# Side chains at the interface of a minibinder and a SnoaL-like protein

Our target was a SnoaL-like domain-containing protein from Pseudomonadota.

Target sequence: MQYQTTLGRDELVDLALNKYFANVDAKNLDAVLDCFHDNAMITVQTAFTTHVGREGIKRMFVDFMESYETIIHRDFTCTIDEKNGRIAASFTAELKDHDGNTILLENTNFWRIRGDKFQEVYIYMSGANPLV

Starting minibinder: SRVEEELAFLRKNFADAQKKAAEGMPKEDAIEYLRNIIRALNTLKQKANEKEKKEIEELIKKVEEMLKKLQ

Computed backbone of the complex, before any changes:
Amino acid sequence: MQYQTTLGRDELVDLALNKYFANVDAKNLDAVLDCFHDNAMITVQTAFTTHVGREGIKRMFVDFMESYETIIHRDFTCTIDEKNGRIAASFTAELKDHDGNTILLENTNFWRIRGDKFQEVYIYMSGANPLV
Amino acid sequence: SRVEEELAFLRKNFADAQKKAAEGMPKEDAIEYLRNIIRALNTLKQKANEKEKKEIEELIKKVEEMLKKLQ
Repeated sequence: MQYQTTLGRDELVDLALNKYFANVDAKNLDAVLDCFHDNAMITVQTAFTTHVGREGIKRMFVDFMESYETIIHRDFTCTIDEKNGRIAASFTAELKDHDGNTILLENTNFWRIRGDKFQEVYIYMSGANPLV
Repeated sequence: SRVEEELAFLRKNFADAQKKAAEGMPKEDAIEYLRNIIRALNTLKQKANEKEKKEIEELIKKVEEMLKKLQ
């Protein structure tokens, strides 16, 4: 399905990097969930793991935020298709678990936006999936 | 197993979609919800054993029947 967005280029970047990732890093669950439609989907393609609906996405984020002491997403490179409400980003995910181990992932996300919220998120990871 | 845990949650997603559709969720939103459930089931099938694949396919059929009714 081809979606339409109400957001321009700067707003799409703000949605993905600030409203979403900065709030993931801050462990602000409510702000993160506000980025998603009630019927949205996140799929980690490299791990064959898909989280459907706001409740499924919430369960995933609760687990993720509890599993790691520190969550940092950094070094973003973005590509935007403003007309169709698409944004892709490559970035580093830096995670520190509660045992003090650091995990680095070189990831790519592809977001499909409907209106002003995420409808679908496709995630590709360079390593083991922390979004279980 | 992890596949069985994910499948159980997707069954809950389907039940939720049925409930929301009956409660007046816009048709287009219900269709997209069901499509996302099918995508998730197809992804899950790629890491499932043969028994689990059959269970997943049974749920796919049920979701597809509801999707056909909405279209």

Every structure and outcome here was a computed prediction, with no experiment to confirm it.

## Around the target's Asn39 and Arg59

The first design changed the binder's tyrosine 33 to serine, and it ranked far lower than the starting sequence, our initial reference. From the second helix, Tyr33 had rested against the target's Asn39 and Val52. With serine, the binder could not be placed with confidence, perhaps because so short a side chain could not cover the surface the ring had covered.

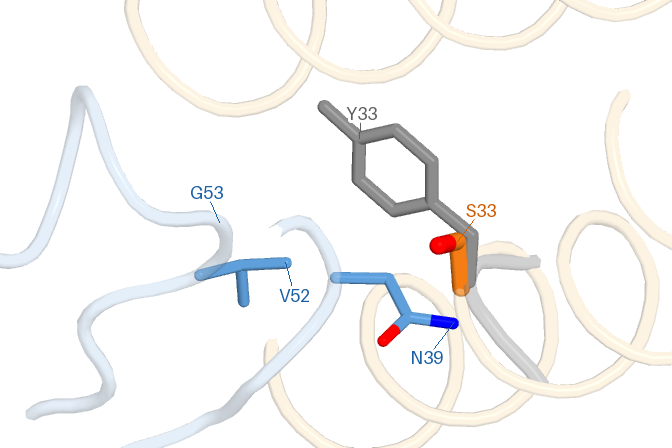
Tyrosine 33 to serine, overlaid on the reference pose, with the old side chain gray, the new one orange, and target Asn39, Val52 and Gly53 blue. Only one of the repeated predictions is pictured each time, with dashes for its possible hydrogen bonds; the description keeps to bonds found in a majority of the models.

One turn back along that helix, aspartate 29 to serine was predicted to be very damaging. Asp29 had formed a salt bridge with the target's Arg114 and, through its own backbone, a hydrogen bond to target Asn39. The variant gave no reliable pose. Since serine offered the same backbone but no charge, the salt bridge was the likelier loss.

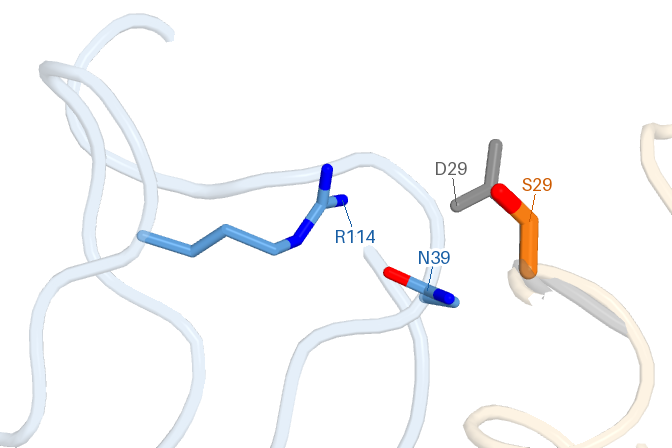
Aspartate 29 to serine, overlaid on the reference pose beside target Asn39 and Arg114.

On the first helix, swapping arginine 2 to tryptophan lowered predicted affinity. Arg2 had leaned on the target's Val132 while sitting near another positive charge, target Arg59. You might have expected relief from removing that repulsion, yet the binder's placement became uncertain. Possibly a rigid indole could not fit where a flexible chain had.

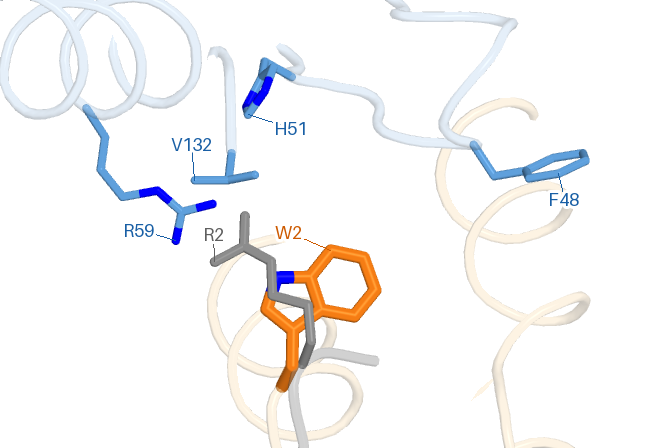
Arginine 2 to tryptophan, with target Phe48, His51, Arg59 and Val132.

Next came glutamate 32 to arginine, which was expected to hurt badly. Glu32 had lain against the target's Tyr3 and hydrogen-bonded to it, close to the like charge of target Glu120. Reversing the charge left no convincing complex, suggesting that the fit with Tyr3 mattered more than any repulsion from Glu120.

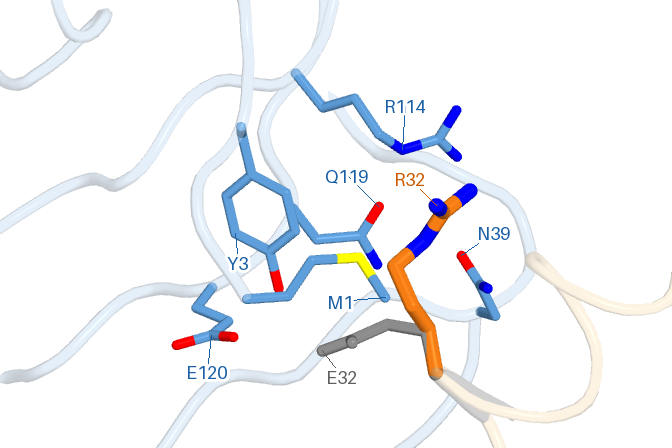
Glutamate 32 to arginine, overlaid on the reference pose among target Met1, Tyr3, Asn39, Arg114, Gln119 and Glu120.

Changing tyrosine 33 to phenylalanine ranked lower than the reference, though by less than serine had. This swap kept the ring that had met the target's Asn39 and Val52, but the pose was again unreliable. Together, the two variants suggested that both ring and hydroxyl contributed, although the contacts showed no specific partner for the hydroxyl.

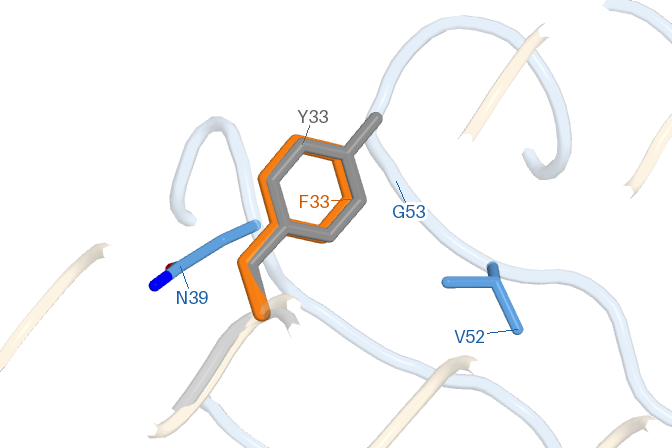
Tyrosine 33 to phenylalanine, with target Asn39, Val52 and Gly53.

With phenylalanine 9 to threonine, predicted affinity fell steeply. The ring had reached from the first helix to the target's Glu55 and Gly56, and without it no dependable arrangement emerged. Glycine leaves the backbone exposed for a flat ring to lie on, and threonine probably could not reach that surface.

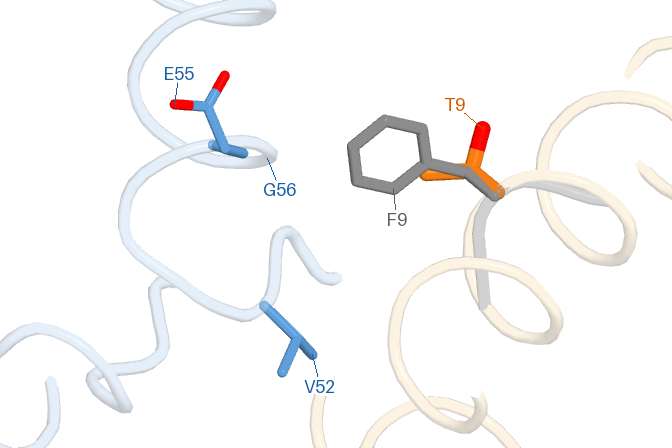
Phenylalanine 9 to threonine, overlaid on the reference pose near target Val52, Glu55 and Gly56.

## From the target's N-terminus to its strands

The swap of arginine 35 to phenylalanine was predicted to be tolerated, with essentially no change in rank. Arg35, on the second helix, had only grazed the target's Met1, whereas the ring settled against it. Contact with a possibly mobile chain end seemed to be worth little, and the starting sequence remained the reference.

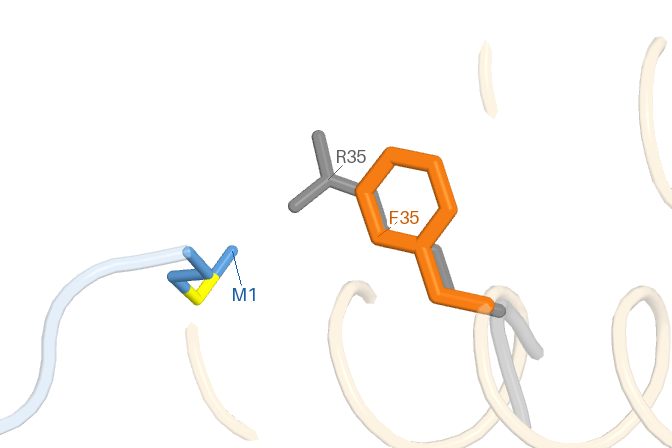
Arginine 35 to phenylalanine, beside target Met1.

Next door, asparagine 36 to isoleucine was predicted to boost binding. Asn36 had touched the target's Met41 and hydrogen-bonded to the backbone of target Asn39. Isoleucine gave up that bond, kept Met41 and added target Val52. Bridging two nonpolar strand residues apparently outweighed the polar contact, which made chemical sense, because an amide must shed its water to enter an interface. This design became the reference.

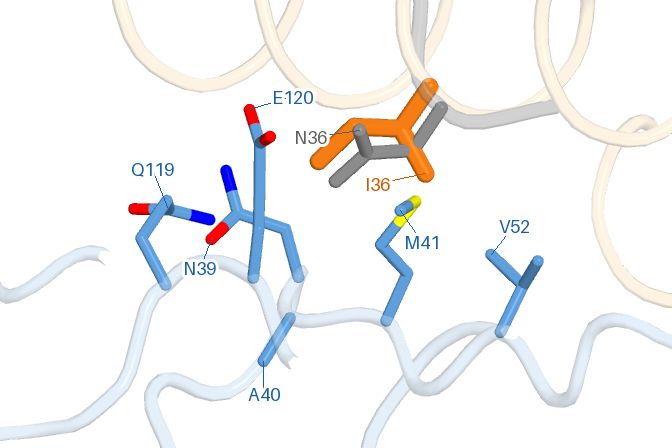
Asparagine 36 to isoleucine, with target Asn39, Ala40, Met41, Val52, Gln119 and Glu120.

On that background, leucine 10 to phenylalanine ranked higher. From the first helix, Leu10 had contacted the target's Val52, and the ring now spanned both Val52 and Thr50. Residues two apart on a strand point the same way, so the broader side chain probably covered them as one patch. The new reference carried both Phe10 and Ile36.

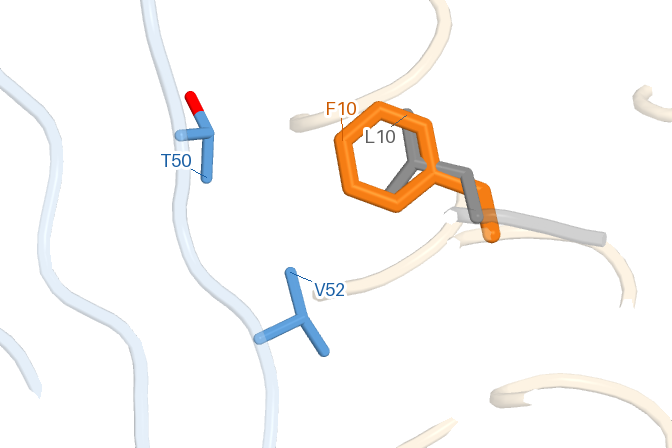
Leucine 10 to phenylalanine, with target Thr50 and Val52.

## Along the target strand from Phe48 to Val52

Late in the second helix, lysine 47 to glutamate was predicted to diminish binding sharply. Lys47 had lain along the target's Phe48 and hydrogen-bonded to both that residue's backbone and target Thr49. Glutamate, shorter and unable to donate such bonds, merely brushed Phe48.

Elsewhere, the binder's Phe10 lost target Thr50. Binder Arg2 left target Arg59 and bonded to Thr49, while binder Glu6 gained a salt bridge to Arg59. Those gains evidently did not make up for the losses.

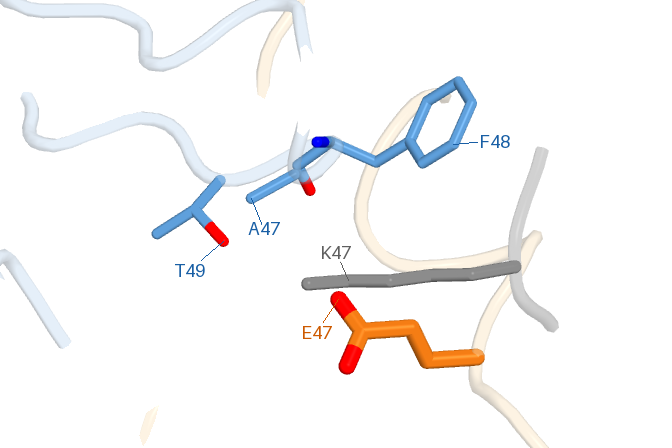
Lysine 47 to glutamate, with target Ala47, Phe48 and Thr49.

Swapping the neighboring glutamine 46 to arginine left predicted affinity about level. Both side chains rested on the target's Phe48, presumably through their hydrocarbon stems, which would explain why the tip mattered little. The swap was not carried forward.

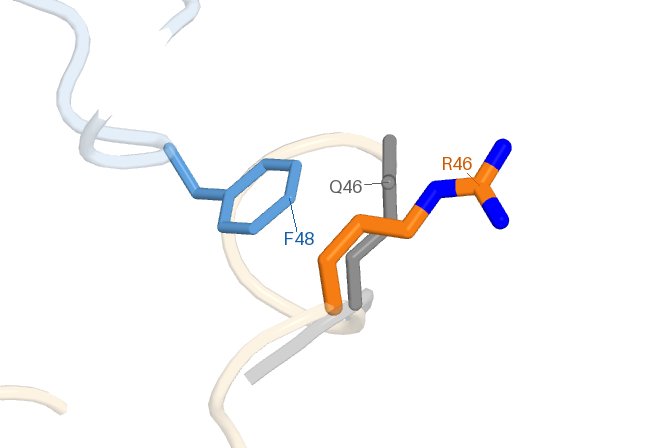
Glutamine 46 to arginine, beside target Phe48.

Back on the first helix, asparagine 13 to phenylalanine ranked far below the reference. Asn13 had sat against the target's Val52 and hydrogen-bonded to its backbone. With phenylalanine, the binder had no trustworthy placement. The ring could not supply that bond and may also have been too bulky for the space beside the strand.

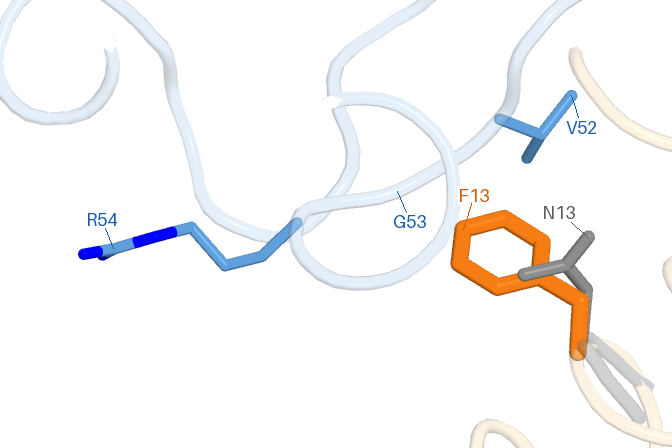
Asparagine 13 to phenylalanine, overlaid on the reference pose near target Val52, Gly53 and Arg54.

The design with glutamate 6 to histidine was predicted to be strongly damaging. Glu6 had only skimmed the target's Phe48, Thr49 and Thr50, and histidine made equally faint contact with target Thr49, Thr50, His51, Arg59 and Val132. These contacts did not explain the drop. Losing a negative charge near Arg59 was one possible cause.

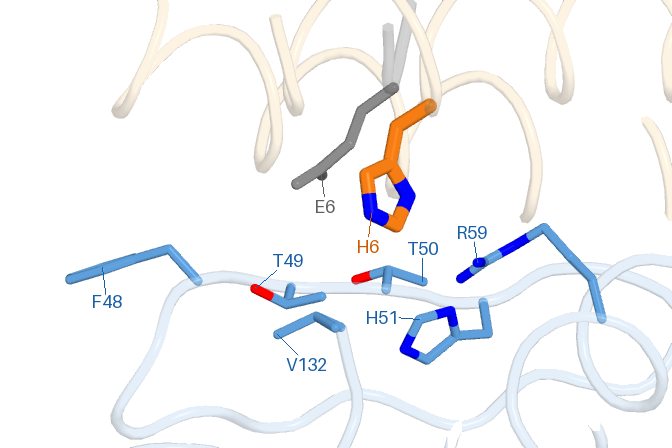
Glutamate 6 to histidine, with target Phe48, Thr49, Thr50, His51, Arg59 and Val132.

What about lysine 47 to glutamine? Predicted affinity fell a long way. Glutamine preserved the hydrogen bond to the backbone of target Phe48, but lost the packing against that residue and the bond to Thr49. Once more, binder Glu6 paired with target Arg59 and binder Phe10 came off target Thr50. Because a neutral replacement also fared poorly, glutamate's negative charge was unlikely to be the whole story. The site seemed to need lysine's reach, its charged amine, or both.

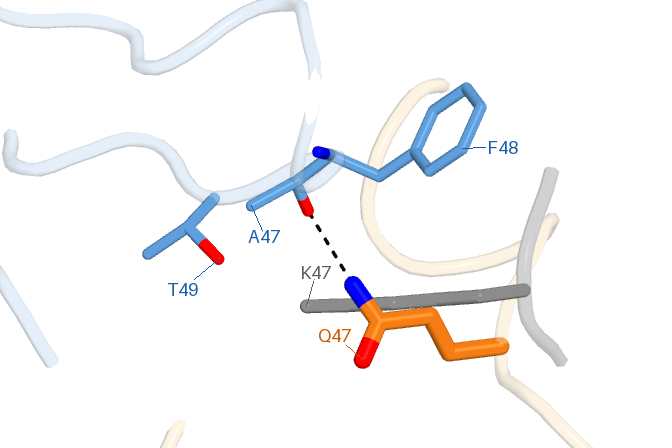
Lysine 47 to glutamine, with target Ala47, Phe48 and Thr49.

Taking phenylalanine 10 to threonine was expected to hurt severely. The ring had covered the target's Thr50 and Val52, and with threonine the complex was no longer well defined. Phenylalanine had outranked leucine here, so the three residues together pointed to a need for a large nonpolar surface.

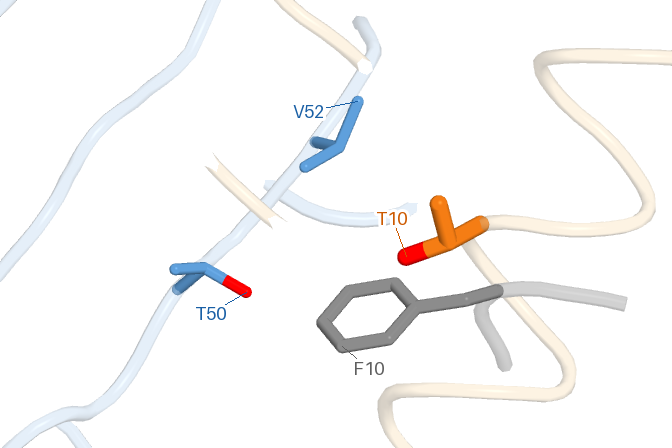
Phenylalanine 10 to threonine, with target Thr50 and Val52.

In the second helix, leucine 44 to methionine ranked much lower. Leu44 had made no consistent contact with the target, and methionine scarcely reached target Thr50, yet the whole binder shifted. Its Phe10 lost Thr50, and its Asn13 lost both the packing and the hydrogen bond with target Val52. In exchange, binder Arg2 bonded to the target's His51 and Thr50 backbone, and binder Glu5 formed a salt bridge with target Arg59. Leucine may have supported the interface from behind, by holding the helices in position.

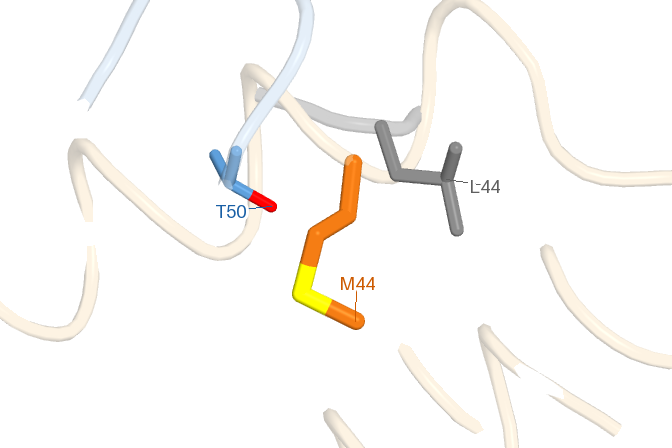
Leucine 44 to methionine, beside target Thr50.

## Along the binder's second helix

Swapping glutamate 28 to arginine was predicted to be tolerated, ranking about even with the reference. Glu28 had made only glancing contact with the target's Met1, and arginine found no lasting partner. The position was probably too peripheral for its charge to matter, and the reference kept its glutamate.

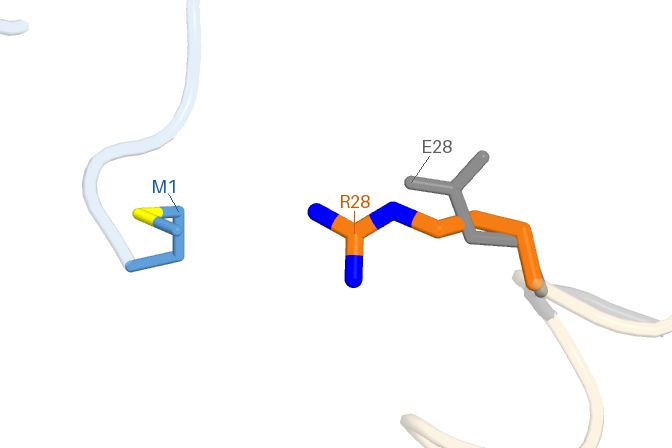
Glutamate 28 to arginine, with target Met1.

When the binder went from threonine 43 to isoleucine, predicted affinity rose. The threonine had contacted the target's Phe48, and isoleucine kept that contact while also reaching the target's own Thr43. Both side chains branch at the beta carbon, but the larger, nonpolar isoleucine probably filled the space more fully. Elsewhere, binder Glu32 gained contact with target Gln119 and binder Ile36 with target Glu120, while binder Tyr33 lost target Val52. This swap was kept.

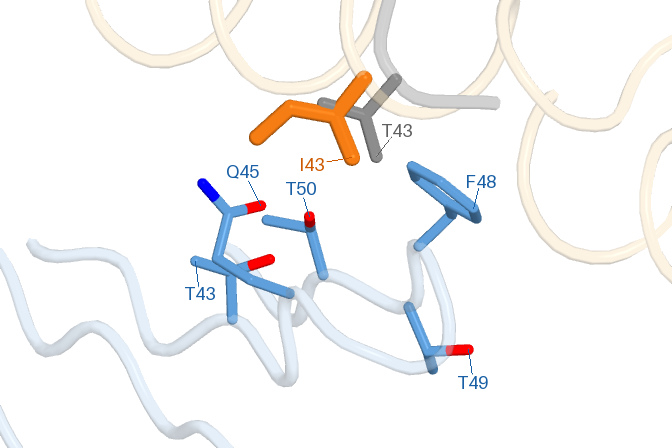
Binder threonine 43 to isoleucine, with target Thr43, Gln45, Phe48, Thr49 and Thr50.

## The interface as a whole

That design was the best overall, combining leucine 10 to phenylalanine, asparagine 36 to isoleucine and threonine 43 to isoleucine. It ranked far higher than the start, and its interface was predicted with confidence.

Final sequence: SRVEEELAFFRKNFADAQKKAAEGMPKEDAIEYLRIIIRALNILKQKANEKEKKEIEELIKKVEEMLKKLQ

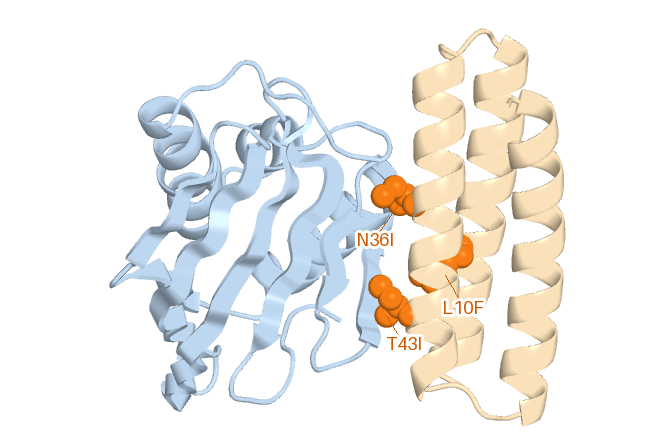
The final complex, with the target pale blue, the binder pale orange, and the changed side chains Phe10, Ile36 and Ile43 as orange spheres.

So what did this target want from a binder? The predictions favored nonpolar coverage of its strand residues Met41, Thr43, Phe48, Thr50 and Val52, supplied by an aromatic ring at binder position 10 and branched hydrocarbon side chains at 36 and 43. Each of those swaps kept an existing packing partner and reached another.

Around that patch, the predictions favored keeping the binder's polar anchors: Asn13 for the backbone of target Val52, Lys47 for target Phe48 and Thr49, Asp29 for target Arg114, and Glu32 for target Tyr3. They also preferred the binder's Tyr33 with its hydroxyl, and its Phe9, which ended up against target Arg59. Binder Arg39 met the target's Met41, Glu120 and Tyr122, and binder Ala40 met Thr50, but neither was varied. Binder positions 28, 35 and 46 each accepted a swap without predicted benefit.

The predictions argued against shrinking the interface rings, replacing the polar anchors, or changing the binder's Arg2 or Glu32 merely because a like charge lay nearby. They also favored leaving its Glu6 and Leu44 in place, however little those residues touched the target.